Designing a nanobody against a peptidase M15A domain

The starting design is a 126-residue nanobody, modelled against a peptidase M15A C-terminal domain-containing protein from a hydrothermal vent metagenome.

Target: MSLIFFKMDEFVCGCGCGRNEIDPGFVAILDKIRTTYYDRPLVVTSGYRCPEWDKKVGGKGNHPTGSAVDMLVSKGTNMYDFTQACFAMGIPRVIVYRDKPHIHIDTVADKPKGVFVL

Starting nanobody: QVQLVESGGGLVQPGGSLRLSCAASGSISGFYERGWYRQAPGKQRELVAHIFSGGNGLYADSVKGRFTISRDNAKNTVYLQMNSLKPEDTAVYYCNEGEVYLEDDELKPDSTNQSWGQGTQVTVSS

Structure prediction before any mutation:
């Protein structure tokens, strides 16, 4: 896989276990978002999570699939533009948090399409 | 309430290295996001480096390529490896636990839910 912006090691599990089961196809989508639609810095705040880490941080099973990511994106104009870029690349799920500085996006199977606020 | 204790500061010559440690104890909240800030005399505290829950670090432009933030979750400790130190790196370095946000492409601490250590002095001079 030839990536322009993202490197695979940006998605390693945050617990220190060394596991990284991020889907390379998902990362390719993220790279295209960054290079083609959203030409601004994107920081991965959480990528793949092993099941134990996901449970510990209060996750709901999305990040262990390798098809979910949290990105640092400020609310307002940047978030509007980022979500527009995500939709252009066919991302079906976006979660915005009232009290968190990151946004969650995923392509997890069998989940409802939408923009959700938590 | 989390308690943060910095260590590893000291006096070093230009070009030298130091490794700062930030150990956490007590009630650990906000899981897994910590940062290093510094404050030189007469200046505002500024972000140096931040580590996110996923383990990625982000750095001030002035320290990119020279400083590395890392953590050991088993020890509840975050490190700042400082290489190629310059006199302008002289400051009190503070560890914090808390989230950051972007404002005009600049990282800023979220004013809520921040915990700070007492600071450790780093002095770079010949």
């Amino acid at each position: 896989m030839s990536l322009i912006f993202f490197k695979m090691d940006e998605f390693v599990c945050g617990c220190g276990c060394g596991r990284n089961e991020i889907d390379p196809g998902f990362v390719a989508i993220l790279d295209k978002i960054r290079t083609t639609y959203y030409d601004r810095p994107l920081v991965v705040t959480s990528g793949y999570r092993c099941p134990e880490w996901d449970k510990k941080v209060g996750g709901k099973g999305n990040h262990p699939t390798g098809s979910a990511v949290d990105m640092l994106v400020s609310k307002g104009t940047n978030m509007y533009d980022f979500t527009q870029a995500c939709f252009a690349m066919g991302i079906p799920r976006v979660i915005v948090y009232r009290d968190k500085p990151h946004i969650h996006i995923d392509t997890v199977a069998d989940k409802p399409k939408g923009v959700f606020v938590l | 309430q989390v308690q943060l204790v910095e260590s590893g500061g000291g006096l070093v010559q230009p070009g030298g290295s130091l490794r700062l440690s930030c150990a956490a104890s007590g009630s650990i909240s906000g899981f897994y996001e910590r940062g290093w800030y510094r404050q030189a005399p007469g200046k505002q505290r500024e972000l140096v480096a931040h580590i996110f829950s996923g383990g990625n670090g982000l750095y001030a432009d002035s320290v990119k390529g020279r400083f590395t933030i890392s953590r050991d979750n088993a020890k509840n400790t975050v490190y700042l490896q400082m290489n190629s130190l310059k006199p302008e790196d002289t400051a009190v370095y503070y560890c914090n636990e808390g989230e950051v946000y972007l404002e005009d492409d600049e990282l800023k601490p979220d004013s809520t839910n921040q915990s700070w250590g007492q600071g450790t002095q780093v002095t770079v001079s010949s």

Numbering is sequential along each chain, with no antibody scheme. In the nanobody's CDR2, S53, G54 and N56 hydrogen-bond to the target backbone at E10, V44 and T45, while F52 and L58 rest on target V43. Framework R71 and N73 hydrogen-bond to the target's G14–C15 loop, and CDR1 Y32 lies against target W53 and V57. In CDR3, E99 forms a salt bridge with target K100, and L102 meets target L72.

Nothing here is measured in a lab: every structure and outcome is a computed prediction. Each candidate is compared with the template, the best design so far. Mutations always refer to the nanobody.

1. Does predicted binding get better or worse with V100I? Worse. This CDR3 residue only grazes target L72 and P101, as either valine or isoleucine. The extra carbon gains no contact, and the contacts do not explain the loss.

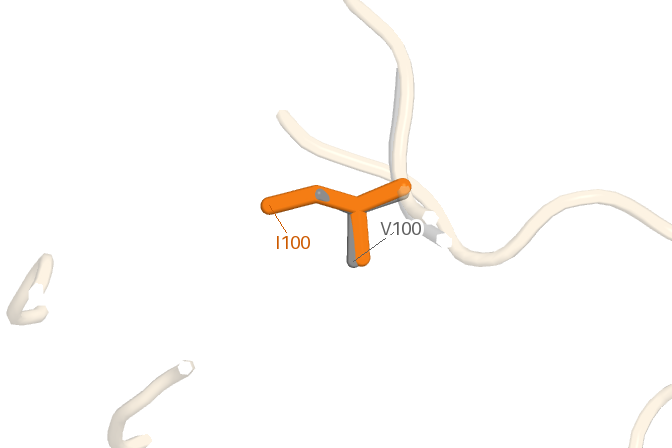
V100I is shown with the old side chain gray and the new one orange; target residues, blue in these close-ups, are too distant to appear here. Each close-up shows one of several predicted models, with close polar atoms joined by dashes; the discussion ignores those that don't recur across predictions.

2. Is V100I with N113Y a predicted improvement or a regression? A regression. Residue 100 still just brushes the target, and CDR3 position 113 finds no lasting contact before or after. The tyrosine does not rescue the isoleucine.

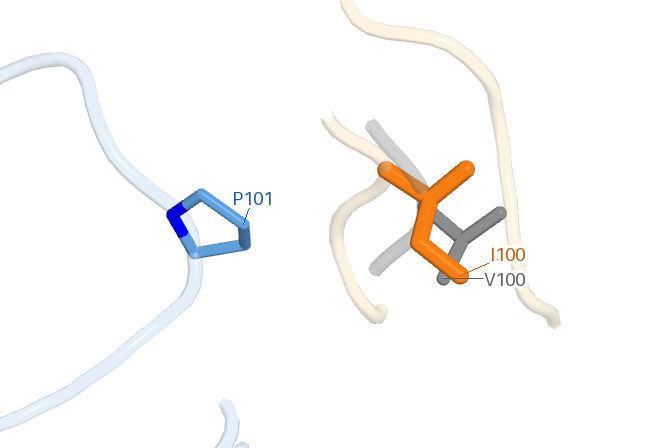
V100I is shown near target P101.

3. If built, would N56S be expected to beat the template? No, it would probably fall far short. In CDR2, N56 hydrogen-bonds to the backbone of target E10 and V44; with serine, the model cannot place the nanobody reliably. Serine is probably too short to bridge the two.

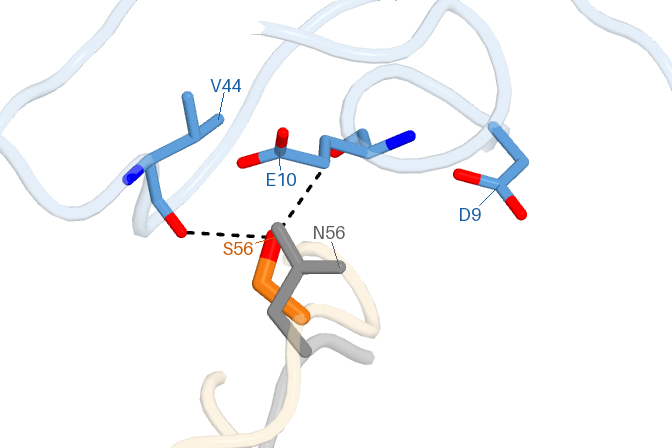
N56S is shown with target D9, E10 and V44.

4. Should a candidate with Y32F, S53N and G54P get priority? No, predicted binding falls sharply. F32 loses the tyrosine's packing against target W53 and V57, and N53 loses the serine's hydrogen bond to target T45. P54 presses against target E10, V12, T45 and S46, but the backbone bond to T45 is gone, and proline has no amide hydrogen to donate. Any of these losses could contribute.

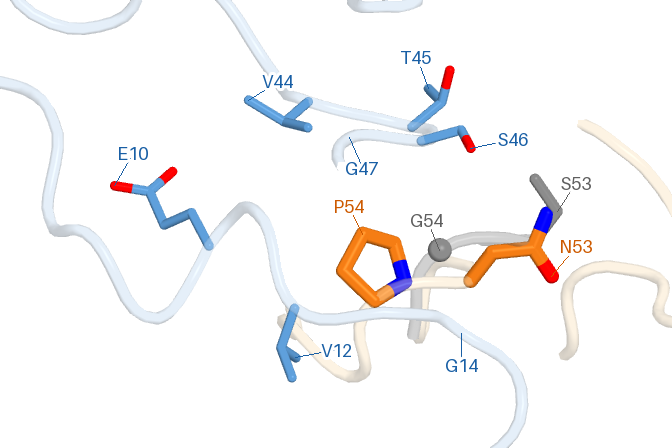
G54P and S53N are shown with target E10, V12, G14 and V44–G47.

5. In the model, do G54S and V100A tighten or loosen the complex? They loosen it. S54 keeps the backbone bond to target T45 and adds a hydrogen bond to target V44, and nanobody S53 gains a backbone bond too. A100, like valine, hardly reaches the target. The contacts leave the decline unexplained, and more hydrogen bonds need not mean a better design.

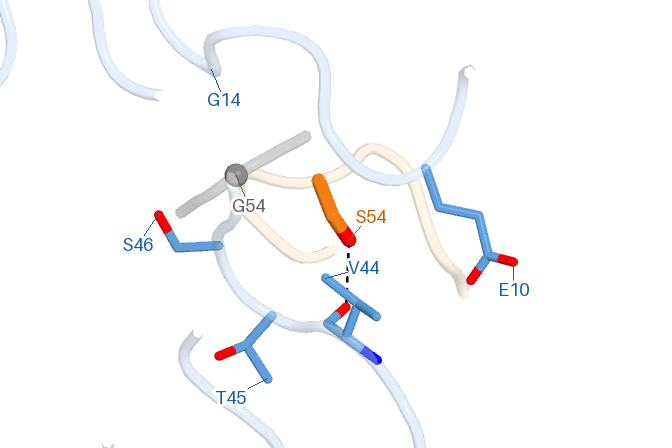
G54S is shown with target E10, G14 and V44–S46.

6. Do F31Y, F52L and E99S favor or disfavor predicted binding? They strongly disfavor it, and no dependable pose emerges. F31 in CDR1 has no steady contact to lose, but F52 covers target V43, T45 and L72, and E99 pairs with target K100. Losing the ring or the charge could matter, though the effects cannot be separated.

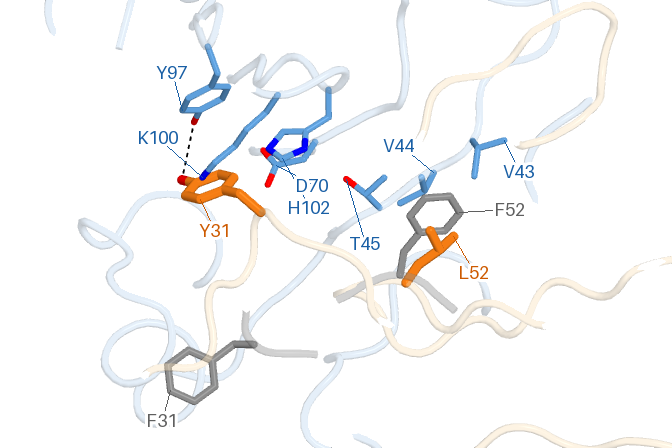
F52L and F31Y are shown with target V43–T45, D70, Y97, K100 and H102.

7. Is binding expected to get better or worse with F52L, G54P and L58F? Much worse, and the nanobody's placement becomes uncertain. All three alter CDR2, where F52 and L58 share target V43 and G54 bonds to target T45. F52L and G54P each recur from a poor candidate, which makes them suspects without isolating either.

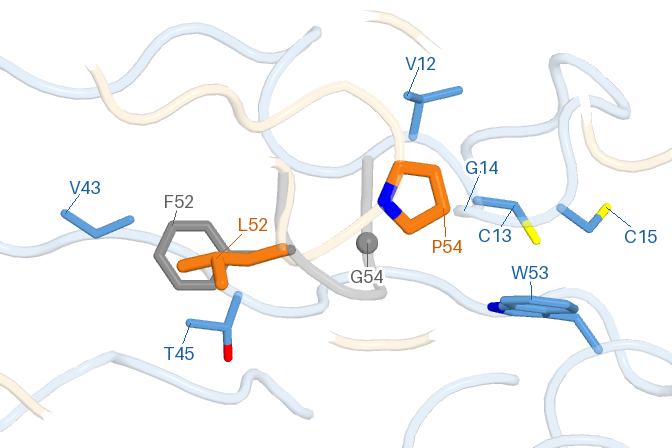
G54P and F52L are shown with target V12–C15, V43, T45 and W53, the variant laid onto the earlier pose.

8. Are F31H, S53A and E99T a predicted step forward or back? A step back. H31 gains only a glancing contact with target K100. A53 lacks the hydroxyl that bonds to target T45, and T99 keeps contact with target P101 but drops the salt bridge. Two polar contacts go with little in return, which may explain the result.

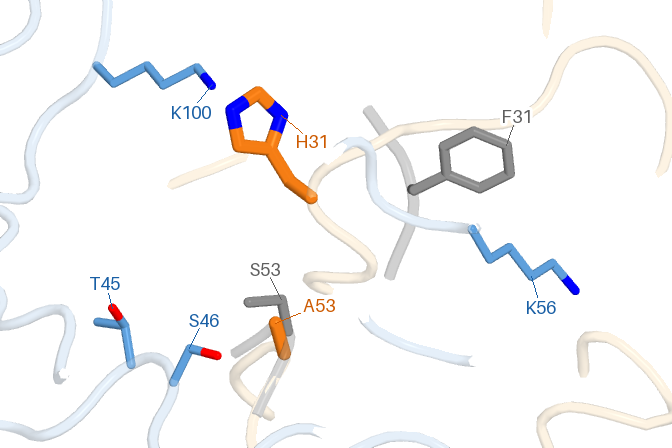
S53A and F31H are shown with target T45, S46, K56 and K100.

9. Would N56D be expected to outdo the template? No, it would trail badly, and the model finds no convincing pose. Aspartate matches asparagine in size but cannot donate hydrogen bonds to backbone carbonyls, and it brings negative charge near target E10. Together with N56S, this suggests the site needs both reach and a donor.

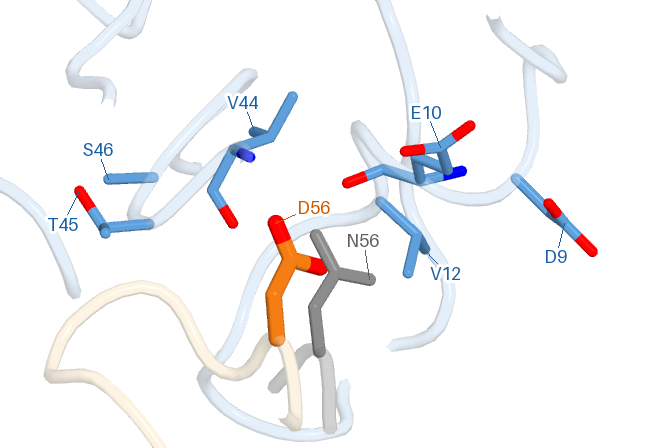
N56D is shown with target D9, E10, V12 and V44–S46.

10. Is G54H worth making first? No, predicted binding drops steeply. Histidine contacts target S46 and W53, but the backbone bond to target T45 disappears, as do the bonds from nanobody R71 and N73 to target G14 and C15. A bulky residue here seems to push the nanobody out of position.

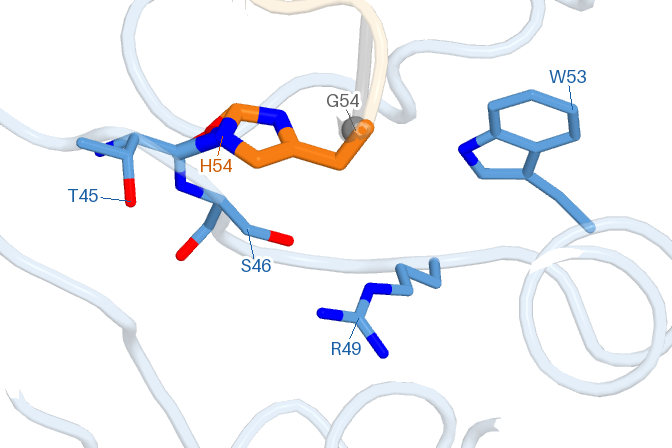
G54H is shown with target T45, S46, R49 and W53, the old binder laid onto the new pose.

11. Do E99L and V100A tighten or loosen the modelled complex? They tighten it, and this candidate becomes the template. L99 trades the salt bridge for packing against target K100 and P101, while A100 remains at the fringe. Lysine's long hydrocarbon stem and proline's ring plausibly suit a nonpolar partner, although neither mutation is tested alone.

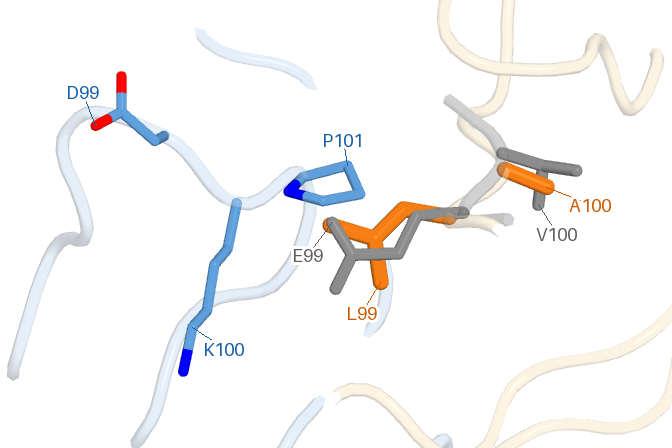
E99L and V100A are shown with target D99, K100 and P101.

12. Do L99D, A100L and L102V help or hinder predicted binding? They hinder it. D99 restores a salt bridge with target K100 at the expense of leucine's packing, and L100 only skims the target. V102 leaves target L72 for target D99 and P101. Meanwhile nanobody S53 loses its bond to target T45, and L58 moves from target V43 to L72, so the CDR3 changes may come at CDR2's expense.

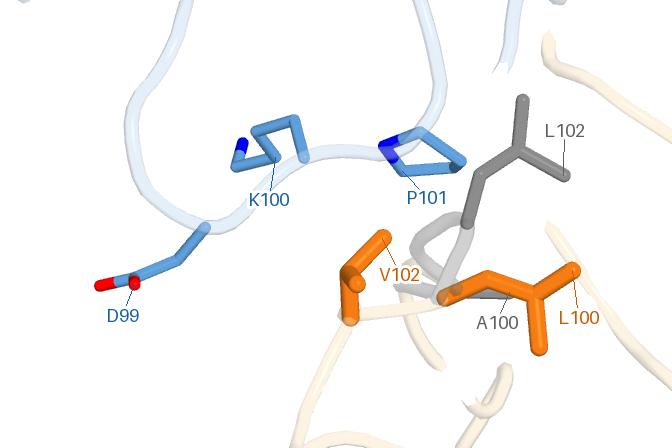
L102V and A100L are shown with target D99, K100 and P101, the old binder laid onto the new pose.

13. Does T112K make predicted binding better or worse? Most likely neither. This CDR3 position has no steady target contact as threonine or lysine, so the new charge has no evident partner. The template stays.

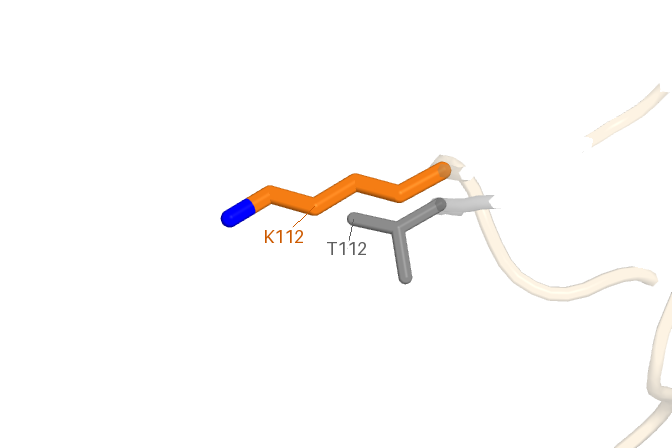
T112K is shown, with no target residue close enough to draw.

14. Is G54Q an improvement or a regression in the model? A large regression, with no trustworthy pose. Glycine lets CDR2 lie backbone to backbone with target T45. Every replacement tried belongs to a poorer candidate, suggesting that this spot needs glycine's small size or flexibility.

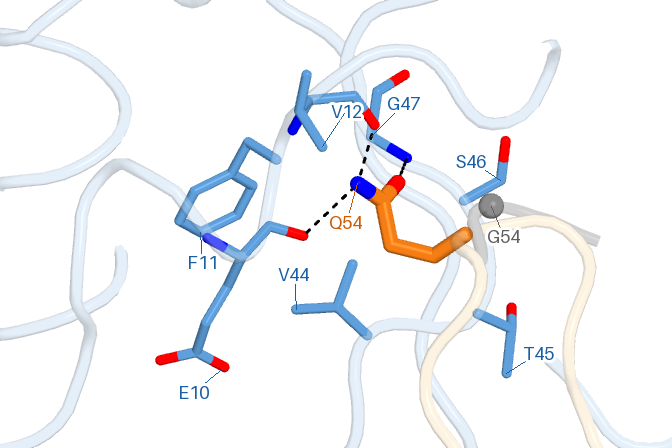
G54Q is shown with target E10–V12 and V44–G47.

15. If built, would D110Y be predicted to beat the template? Most likely yes, and it becomes the new template. D110 in CDR3 has no steady contact, whereas tyrosine lies against target D99, K100 and P101 and hydrogen-bonds to target K75. This new surface apparently outweighs the contacts lost between nanobody L102 and target L72, and between nanobody D105 and target P41.

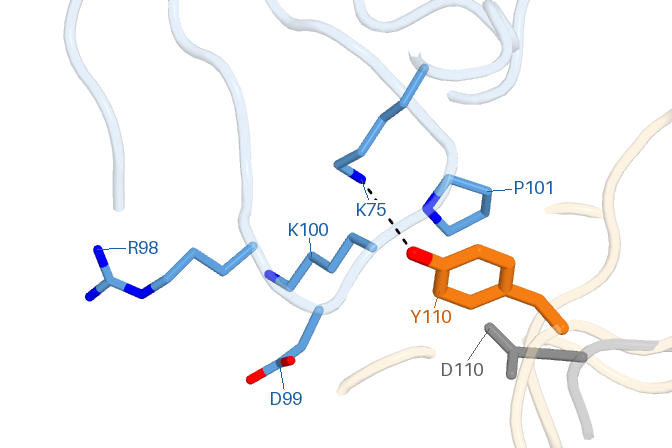
D110Y is shown with target K75 and R98–P101.

16. Should a candidate with L99Y, E106R and N113Y get priority? Yes, predicted binding rises, and all three carry forward. Y99 covers target K100 and P101 as leucine does, but with a broader ring. Position 106 stays clear of the target, while Y113 now brushes target D99. The contacts change little, and no single mutation can take the credit.

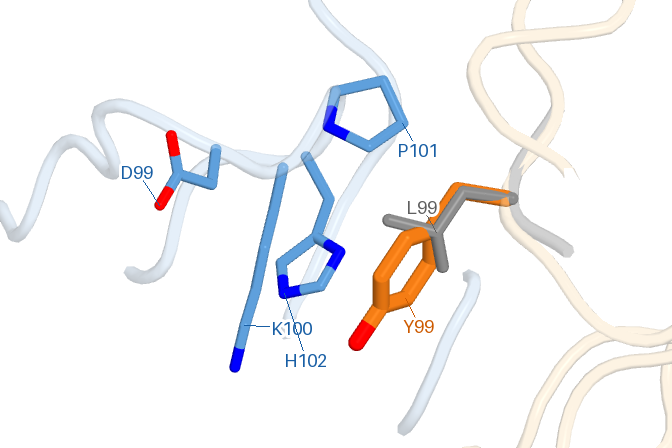
L99Y is shown with target D99–H102.

The best design overall is candidate 16, which differs from the start by E99Y, V100A, E106R, D110Y and N113Y. Its interface is modelled with confidence, and it is predicted to bind far better than the starting design.

Final nanobody: QVQLVESGGGLVQPGGSLRLSCAASGSISGFYERGWYRQAPGKQRELVAHIFSGGNGLYADSVKGRFTISRDNAKNTVYLQMNSLKPEDTAVYYCNEGYAYLEDDRLKPYSTYQSWGQGTQVTVSS

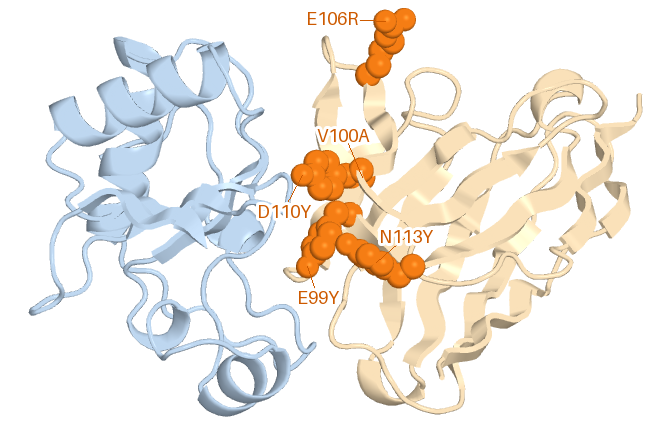
The final complex is shown with the target pale blue, the binder pale orange and the changed side chains as orange spheres.

The predictions favor keeping CDR2 intact: glycine at 54 against target T45, asparagine at 56 for the backbone of target E10 and V44, and, on less direct evidence, serine at 53 and phenylalanine at 52. The best design also retains nanobody L58 on target V43, Y32 on the helix bearing target W53, K56 and V57, and R71 and N73 on the target's G14–C15 loop.

The predicted gains lie in CDR3, where the target's D99–P101 loop appears to prefer broad packing to a salt bridge. Nanobody Y99, Y101 and Y110 cover that loop, with the clearest evidence for tyrosine at 110; leucine or tyrosine at 99 features in every improved design. The predictions argue against bulk at nanobody position 54, serine or aspartate at 56, and side chains larger than valine at 100.